Client: What is the starting design, and how does it sit?

The target, a Roadblock/LAMTOR2 domain-containing protein from unclassified Candidatus Melainabacteria: MISEDKTSEILNQFLDENINGIVNVAGVDLIYFLDDNYQIVKEQNITDSPNYLEQIQNIIKSACLNESFGFYLKPFHTCTLLNENGLIIISKLTLSENLYMVIIAGENEPVDLINLMKTCKEVRVKYEDFLTGGR

The starting antibody Fv: VH: EVQLQQFGAELVKPGASVKISCKASGYFITVPLMDWVKQSHGKSLEWIGDIDYGKGTAVYNQKFKGKATLTVDKSSSTAYMELRSLTSEDTAIYYCARFLGRAFDHWGQGTSVTVSS VL: DIVMTQSPSSLSVSAGEKVTMSCKSSQSLSQDDDDKDDSAWYQQKPGQPPKLLISGLLPGLSGVPDRFTGSGSGTDFTLTISSVQAEDLAVYYCQNYDDGSITFGAGTKLELK

Structure prediction before any mutation:
């Protein structure tokens, strides 16, 4: 859905500041932030990637993020899909919110995956603090 | 467009209770916290506490524990504050305000509570 | 409890003048260069709720004129209005956020001569 409030300015500034950390990770091609209706809130297309939105929406609707695995006793917040051409990371920024961070990487150069996962965790932690101040 | 809808005035007697509401609408992203702020005589602002829409739990400024009770109705996006055992010191304007980025980015119009003996 | 001391309590200035008001916390808000991230400033005109004017995280809010700037470090925070205009008549409040606690200054009333 289209945002109607000044929260969009504050949220967008937060996302802009945090997108730069992700953009600087080697191999990142495309970043989406999607709302609870899977519509684009913010997009950064780094390597002129194709529009993957419909495919991403299908993945999220069917994806492993909506299930808890008893082995880990916690809901998953991140799903990573890999093949020979690259990878897709889909991450809920909080478990209680439907803001998704989607990263497509590895289509043009190799991915620094460990740094990418670390950066994604940092974004999630900062977003939780942004929403509640740690409360 | 975000709106925090409050109604304008309550006249109550000492010793009574009052329950005031704040209906939130127009959110793009569900923001979990709603805060309440007291303003006496249009001069000072005092933080009362917050309520988390998702968890239904409240955190209170110690000064207002036992005075204020915060609740939420998730289905209507309405936060409530009940003030009990009212005295003349409770006469004030009470605002709801949305917490985001360590600040209050939207405020209701306030409910004026007057405690008249 | 953190105490926010706001000064002066009132200012009377001519249109076009530069004004500065300050807010001091009883304890440091942060141990790094991001001290102002925990602070905010509000404008309140008569009969209206407070309006967020400056957040340490969001210095360029839409609908806030460029003449309003915030600065600060450690325990000292300032709001500056570079050229005061008639519509700036209001009471200004600082706010501190520290580990779940929210404290407001007592306010600075701005009047035009």
């Amino acid at each position: 859905m289209i945002s109607e409030d000044k929260t969009s300015e504050i949220l967008n500034q937060f996302l802009d500041e945090n997108i730069n950390g992700i953009v600087n990770v080697a191999g990142v091609d495309l970043i989406y932030f999607l709302d609870d209706n899977y519509q684009i809130v913010k997009e950064q297309n780094i390597t002129d990637s194709p529009n993957y939105l419909e495919q991403i929406q299908n993945i999220i609707k069917s994806a492993c993020l909506n299930e808890s695995f008893g082995f880990y006793l916690k809901p998953f917040h991140t799903c990573t899909l890999l093949n020979e051409n690259g990878l897709i990371i889909i991450s809920k920024l909080t478990l209680s919110e439907n803001l998704y961070m989607v990263i497509i990487a590895g289509e043009n150069e190799p991915v620094d995956l460990i740094n990418l996962m670390k950066t994604c965790k940092e974004v999630r932690v900062k977003y939780e603090d942004f929403l509640t101040g740690g409360r | 467009e975000v709106q925090l809808q409050q109604f304008g005035a309550e006249l109550v007697k000492p010793g009574a209770s009052v329950k005031i509401s704040c209906k939130a609408s127009g959110y793009f992203i569900t923001v979990p916290l709603m805060d309440w702020v007291k303003q006496s005589h249009g001069k000072s602002l005092e933080w009362i506490g917050d309520i988390d829409y998702g968890k239904g739990t409240a955190v209170y400024n110690q000064k207002f524990k036992g005075k204020a009770t915060l609740t939420v109705d998730k289905s209507s996006s309405t936060a409530y504050m009940e003030l009990r055992s009212l005295t003349s010191e409770d006469t004030a304007i009470y605002y709801c305000a949305r917490f985001l980025g360590r600040a209050f980015d939207h405020w209701g119009q306030g409910t004026s509570v007057t405690v008249s003996s | 409890d953190i105490v926010m001391t706001q000064s002066p309590s009132s200012l009377s200035v001519s249109a076009g003048e530069k004004v500065t008001m300050s807010c001091k916390s009883s304890q440091s808000l942060s141990q790094d260069d991001d001290d102002k991230d925990d602070s905010a400033w509000y404008q309140q005109k008569p009969g209206q709720p407070p309006k967020l004017l400056i957040s340490g995280l969001l210095p360029g809010l839409s609908g806030v004129p460029d003449r309003f700037t915030g600065s600060g470090s450690g325990t000292d925070f300032t709001l500056t209005i570079s050229s005061v205009q008639a519509e700036d008549l209001a009471v200004y409040y600082c706010q501190n956020y520290d580990d779940g606690s929210i404290t407001f200054g007592a306010g600075t009333k701005l009047e035009l001569k």

Consultant: All structures and binding verdicts here come from computation, not experiment. Numbering is sequential along each chain; H: and L: mark the antibody's heavy and light chains, and unprefixed residues are the target's.

The Fv covers both ends of the target sequence. In CDR-H3, H:F99 and H:L100 lie along F130 to R135, H:G101 makes a backbone hydrogen bond with F130, and H:R98 and H:R102 pair with D5 and D129. H:D35 and H:D50 form salt bridges with R135, while CDR-L2 meets the N-terminal helix at E9, I10 and Q13.

Client: What does H:G26K + H:T30H + H:G101L + L:I102D do?

Consultant: It ranks far lower than the parent, here the starting design. No reliable pose emerges. Three of these positions only graze the target, so crowding at the H:G101 backbone bond is a plausible cause, though nothing isolates it.

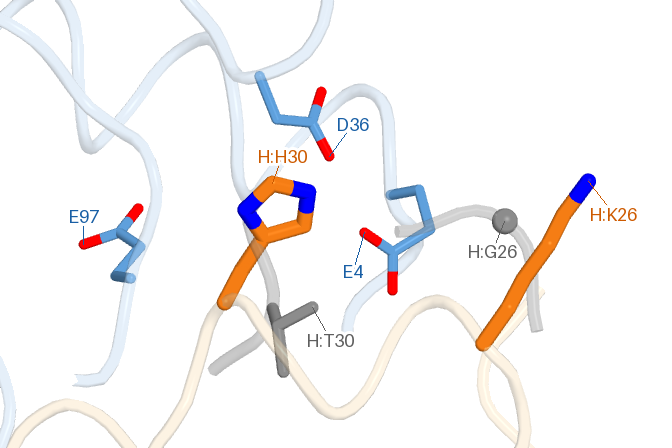
H:T30H and H:G26K with E4, D36 and E97; close-ups show old side chains gray, new ones orange and target residues blue. Only one of the repeated predictions is pictured each time, with dashes for its possible hydrogen bonds; the discussion ignores those that don't recur across predictions.

Client: And H:R98S + L:P59E + L:S62F + L:I102K?

Consultant: That variant is predicted to impair binding. Serine gives up H:R98's salt bridge with D5 and hydrogen bond to T7. L:F62 spreads over E4, D5 and E9 but loses one hydrogen bond to E9, while H:F99 slips off L131 and G133. These losses may outweigh the new backbone bond from L:E59 to Q13.

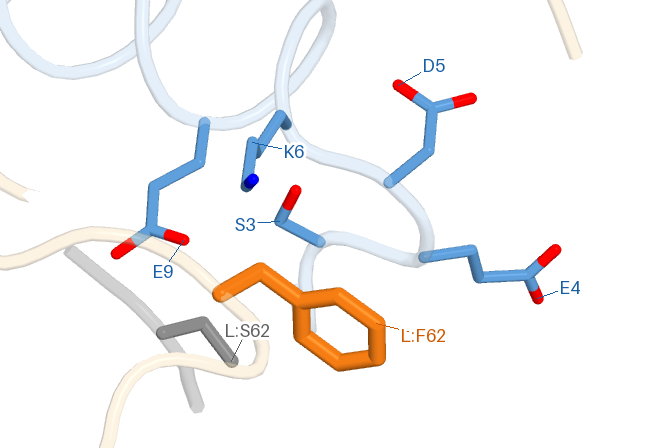
L:S62F with S3, E4, D5, K6 and E9.

Client: What about H:P32S alone?

Consultant: It is computed to be strongly unfavorable. The CDR-H1 proline rests against L131, and with serine the complex has no dependable arrangement. The ring probably supplies both nonpolar contact and loop rigidity.

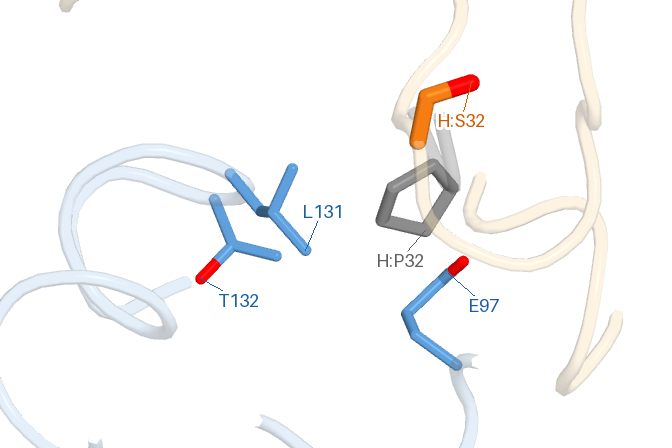
H:P32S, laid onto the parent's pose, with E97, L131 and T132.

Client: How does H:D35S fare?

Consultant: It ranks about level, and the parent stays. The salt bridge with R135 disappears and the pose shifts, moving L:L58 from I10 to F130. That bridge seems dispensable, perhaps because H:D50 also pairs with R135.

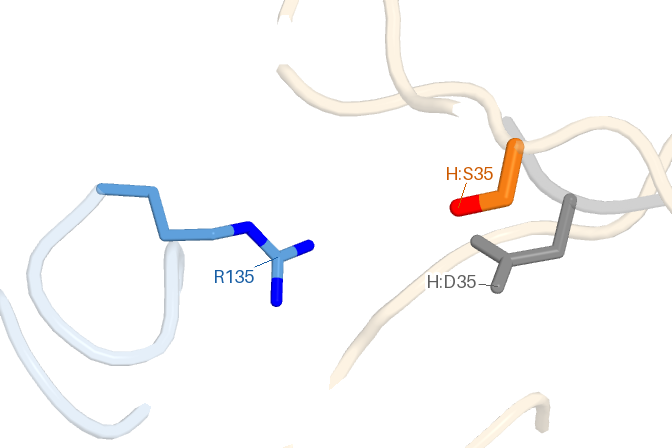
H:D35S with R135.

Client: And H:P32N?

Consultant: It is far inferior by the score. As with serine, no trustworthy pose is found, suggesting that a short polar side chain cannot replace proline against L131.

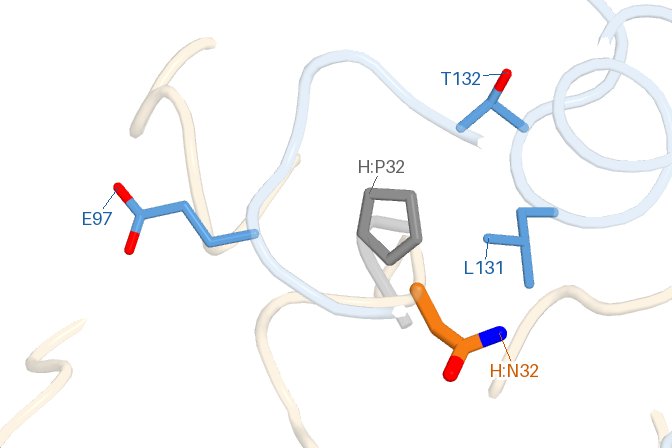
H:P32N with E97, L131 and T132.

Client: What happens with H:F99I + H:R102N?

Consultant: The pair is predicted to impair binding severely, and the pose becomes uncertain. It removes both the aromatic ring spanning L131, T132, G133 and R135 and the charge that pairs with D129. Either loss could be responsible.

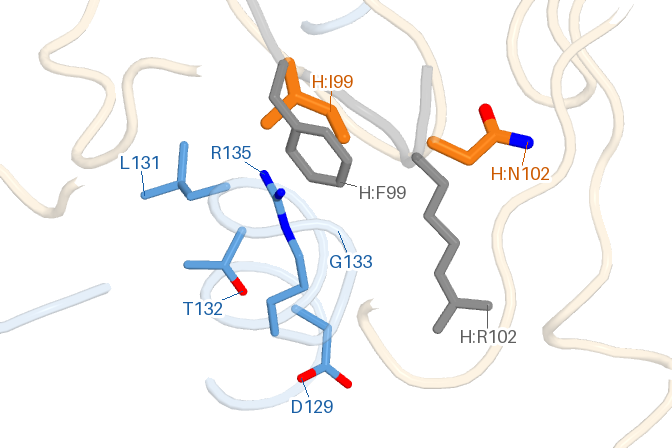
H:F99I and H:R102N with D129, L131, T132, G133 and R135.

Client: How about H:G54V + L:G100P?

Consultant: Predicted binding is essentially unchanged, so neither is kept. H:V54 reaches S96 and L:P100 gains a backbone hydrogen bond to R135, but L:S62 loses its backbone bond to E9. The gains and loss may cancel.

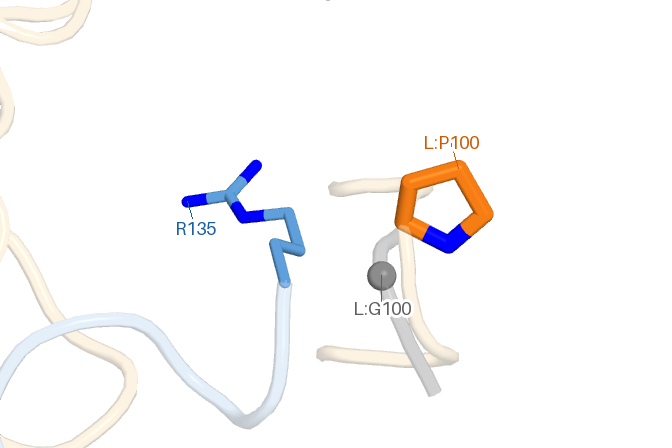
L:G100P with R135.

Client: What of H:Y27A + H:D50P + H:L100Q + L:Y97F?

Consultant: This variant ranks lower. The pose shifts, H:P50 cannot form the salt bridge with R135, and L:F97 lacks the hydroxyl that bonded to the G133 backbone. Polar H:Q100 keeps F130 and L131 but loses the nonpolar I10. Any of these could contribute.

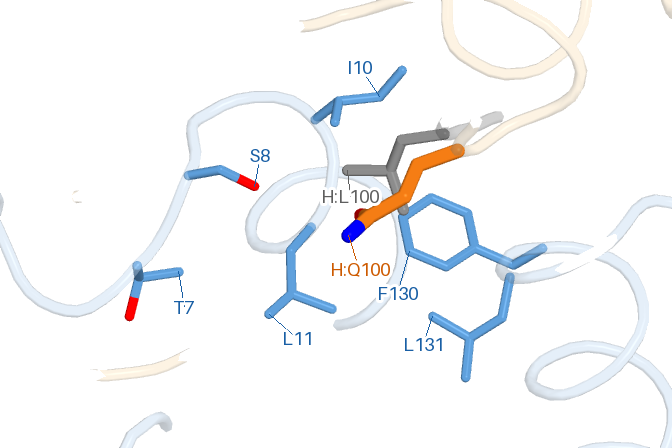
H:L100Q with T7, S8, I10, L11, F130 and L131.

Client: And L:P59Y + L:G100P?

Consultant: The pair is superior by the score and becomes the parent. In CDR-L3, L:P100 settles against R135, which glycine only brushed, and H:L33 also reaches that arginine. In CDR-L2, L:Y59 merely skims Q13 and E17. Since the same proline made no net difference alongside H:G54V, the tyrosine may matter, but its contacts hardly explain why.

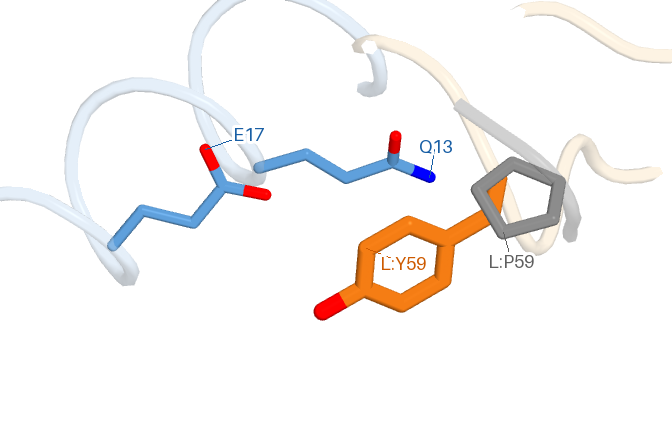
L:P59Y with Q13 and E17.

Client: What comes of H:G101N + L:L61N + L:D99E + L:P100V?

Consultant: It is computed to be unfavorable against the new parent. L:N61 gives up leucine's contact with I10, L:V100 leaves R135, and L:E99 brings negative charge near D129, where repulsion is likely. H:N101 retains the backbone bond with F130, so glycine is not the only residue that fits.

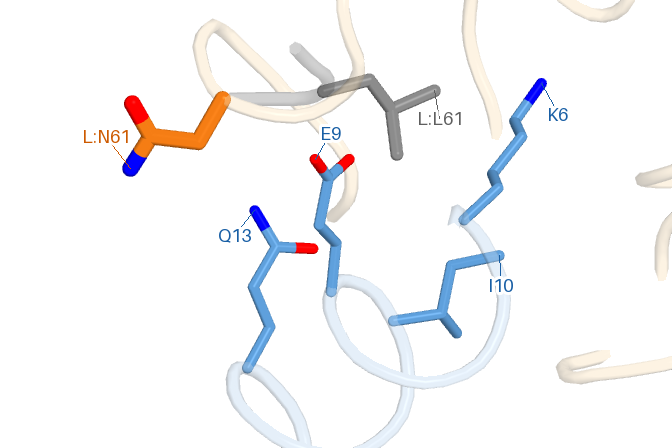
L:L61N with K6, E9, I10 and Q13.

Client: And H:T30N + H:P32E + H:R98D + L:L58M?

Consultant: The variant is inferior by the score. H:N30 moves from E97 to S8 and L11, H:F28 loses L11, and H:D98 drops arginine's hydrogen bond to T7. L:M58 keeps I10 and adds Q13. H:E32 still touches L131, perhaps because its longer side chain partly replaces the proline surface. Blame cannot be apportioned.

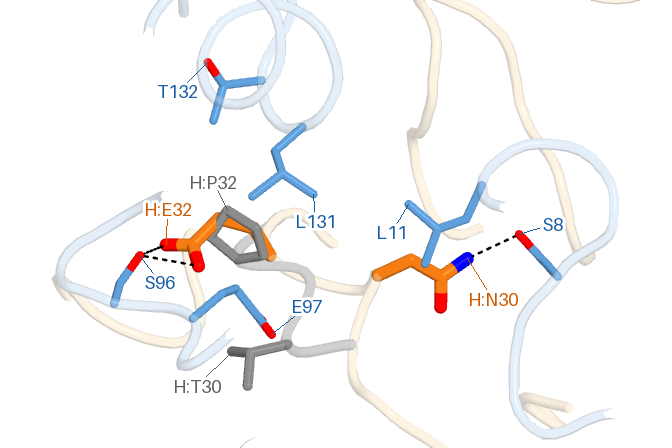
H:T30N and H:P32E with S8, L11, S96, E97, L131 and T132, the parent laid onto the new pose.

Client: What does H:G101W do?

Consultant: It ranks much lower, with no credible pose. The likely reason is limited room where this backbone meets F130: asparagine is accommodated, whereas both variants with a large hydrophobic residue here lose their pose.

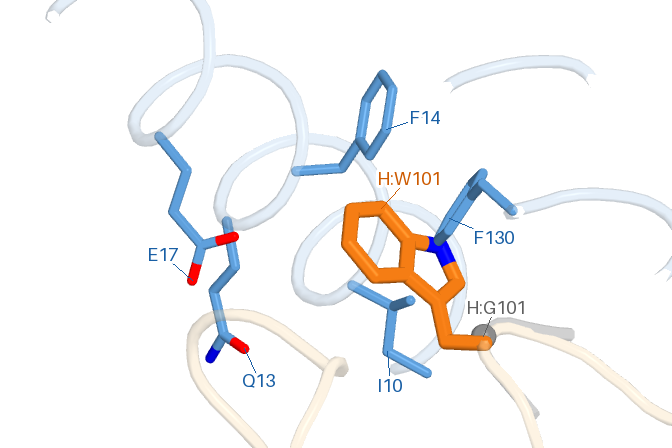
H:G101W, laid onto the parent's pose, with I10, Q13, F14, E17 and F130.

Client: How about H:L33R + H:D52N + L:D34K + L:L61F?

Consultant: This set is predicted to improve binding and is carried forward. H:R33 keeps leucine's contacts with T132 and R135 and adds a hydrogen bond to the T132 backbone, despite the like charge of R135. H:N52 lightly touches both, L:F61 trades I10 for E9, and L:K34 stays off the target. Elsewhere, H:K55 bonds to the R135 backbone and H:F99 regains L131. The added backbone bonds may help, but no single substitution can take credit.

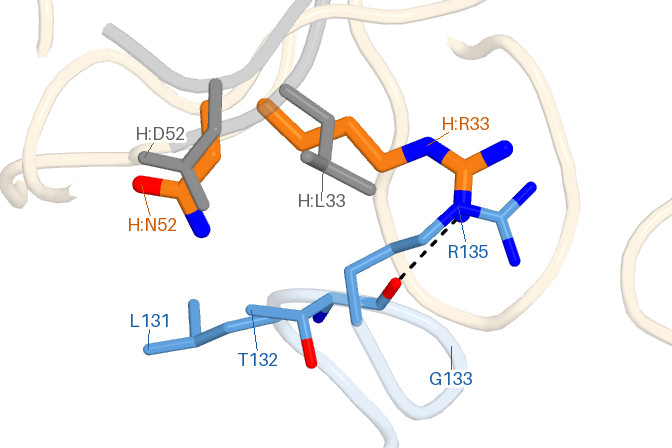
H:L33R and H:D52N with L131, T132, G133 and R135.

Client: And L:L57Y?

Consultant: It ranks higher and is kept. The parent's leucine has no lasting contact, whereas tyrosine lies against I10, F14 and F130. Its ring probably covers a hydrophobic patch shared by the two terminal helices. L:L52 and L:L58 also gain contact with K6, although H:L100 loses L131.

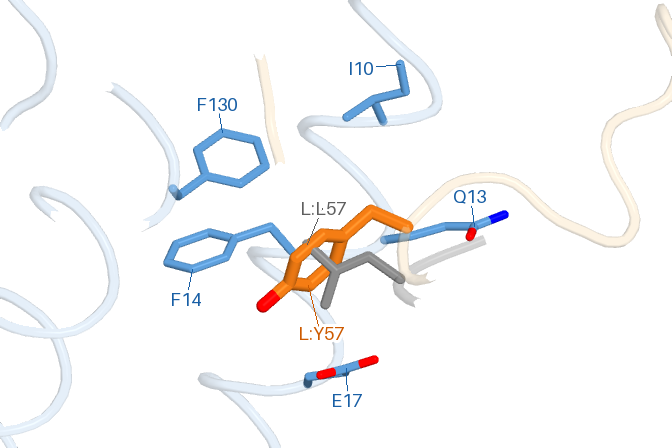
L:L57Y with I10, Q13, F14, E17 and F130.

Client: Which design is best overall?

Consultant: That last variant, which ranks far higher than the start and has a confidently predicted interface. It carries H:L33R + H:D52N + L:D34K + L:L57Y + L:P59Y + L:L61F + L:G100P.

Its sequences: VH: EVQLQQFGAELVKPGASVKISCKASGYFITVPRMDWVKQSHGKSLEWIGDINYGKGTAVYNQKFKGKATLTVDKSSSTAYMELRSLTSEDTAIYYCARFLGRAFDHWGQGTSVTVSS VL: DIVMTQSPSSLSVSAGEKVTMSCKSSQSLSQDDKDKDDSAWYQQKPGQPPKLLISGYLYGFSGVPDRFTGSGSGTDFTLTISSVQAEDLAVYYCQNYDDPSITFGAGTKLELK

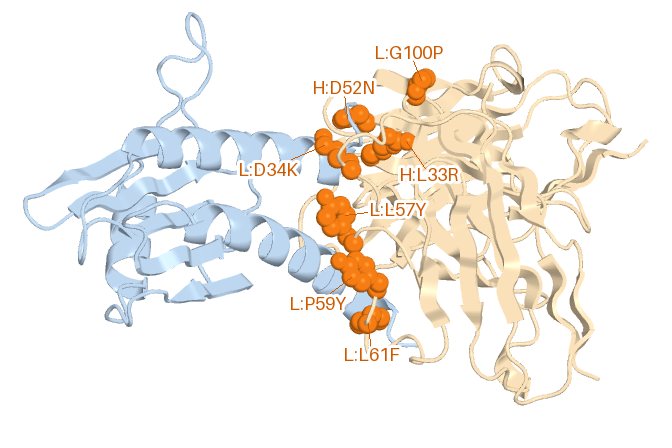
The final complex, with the target pale blue, the binder pale orange and side chains differing from the start as orange spheres.

Client: So what does this target want from a binder?

Consultant: The predictions favor nonpolar cover for I10, F14, F130 and L131: tyrosine at L:57, leucine at H:100, phenylalanine at H:99 and proline at H:32. They also favor glycine at H:101, where the backbone bonds to F130. The clearest single-substitution evidence is at L:57, H:32 and H:101.

Around that core, with support only from combined substitutions, they favor arginines at H:98 and H:102 for T7 and D129, hydrogen bonds from H:R33 and L:Y97 to the T132 and G133 backbone, and H:D50 and L:P100 beside R135. They argue against short polar residues at H:32, bulky hydrophobic ones at H:101 and, more tentatively, acidic groups close to D129.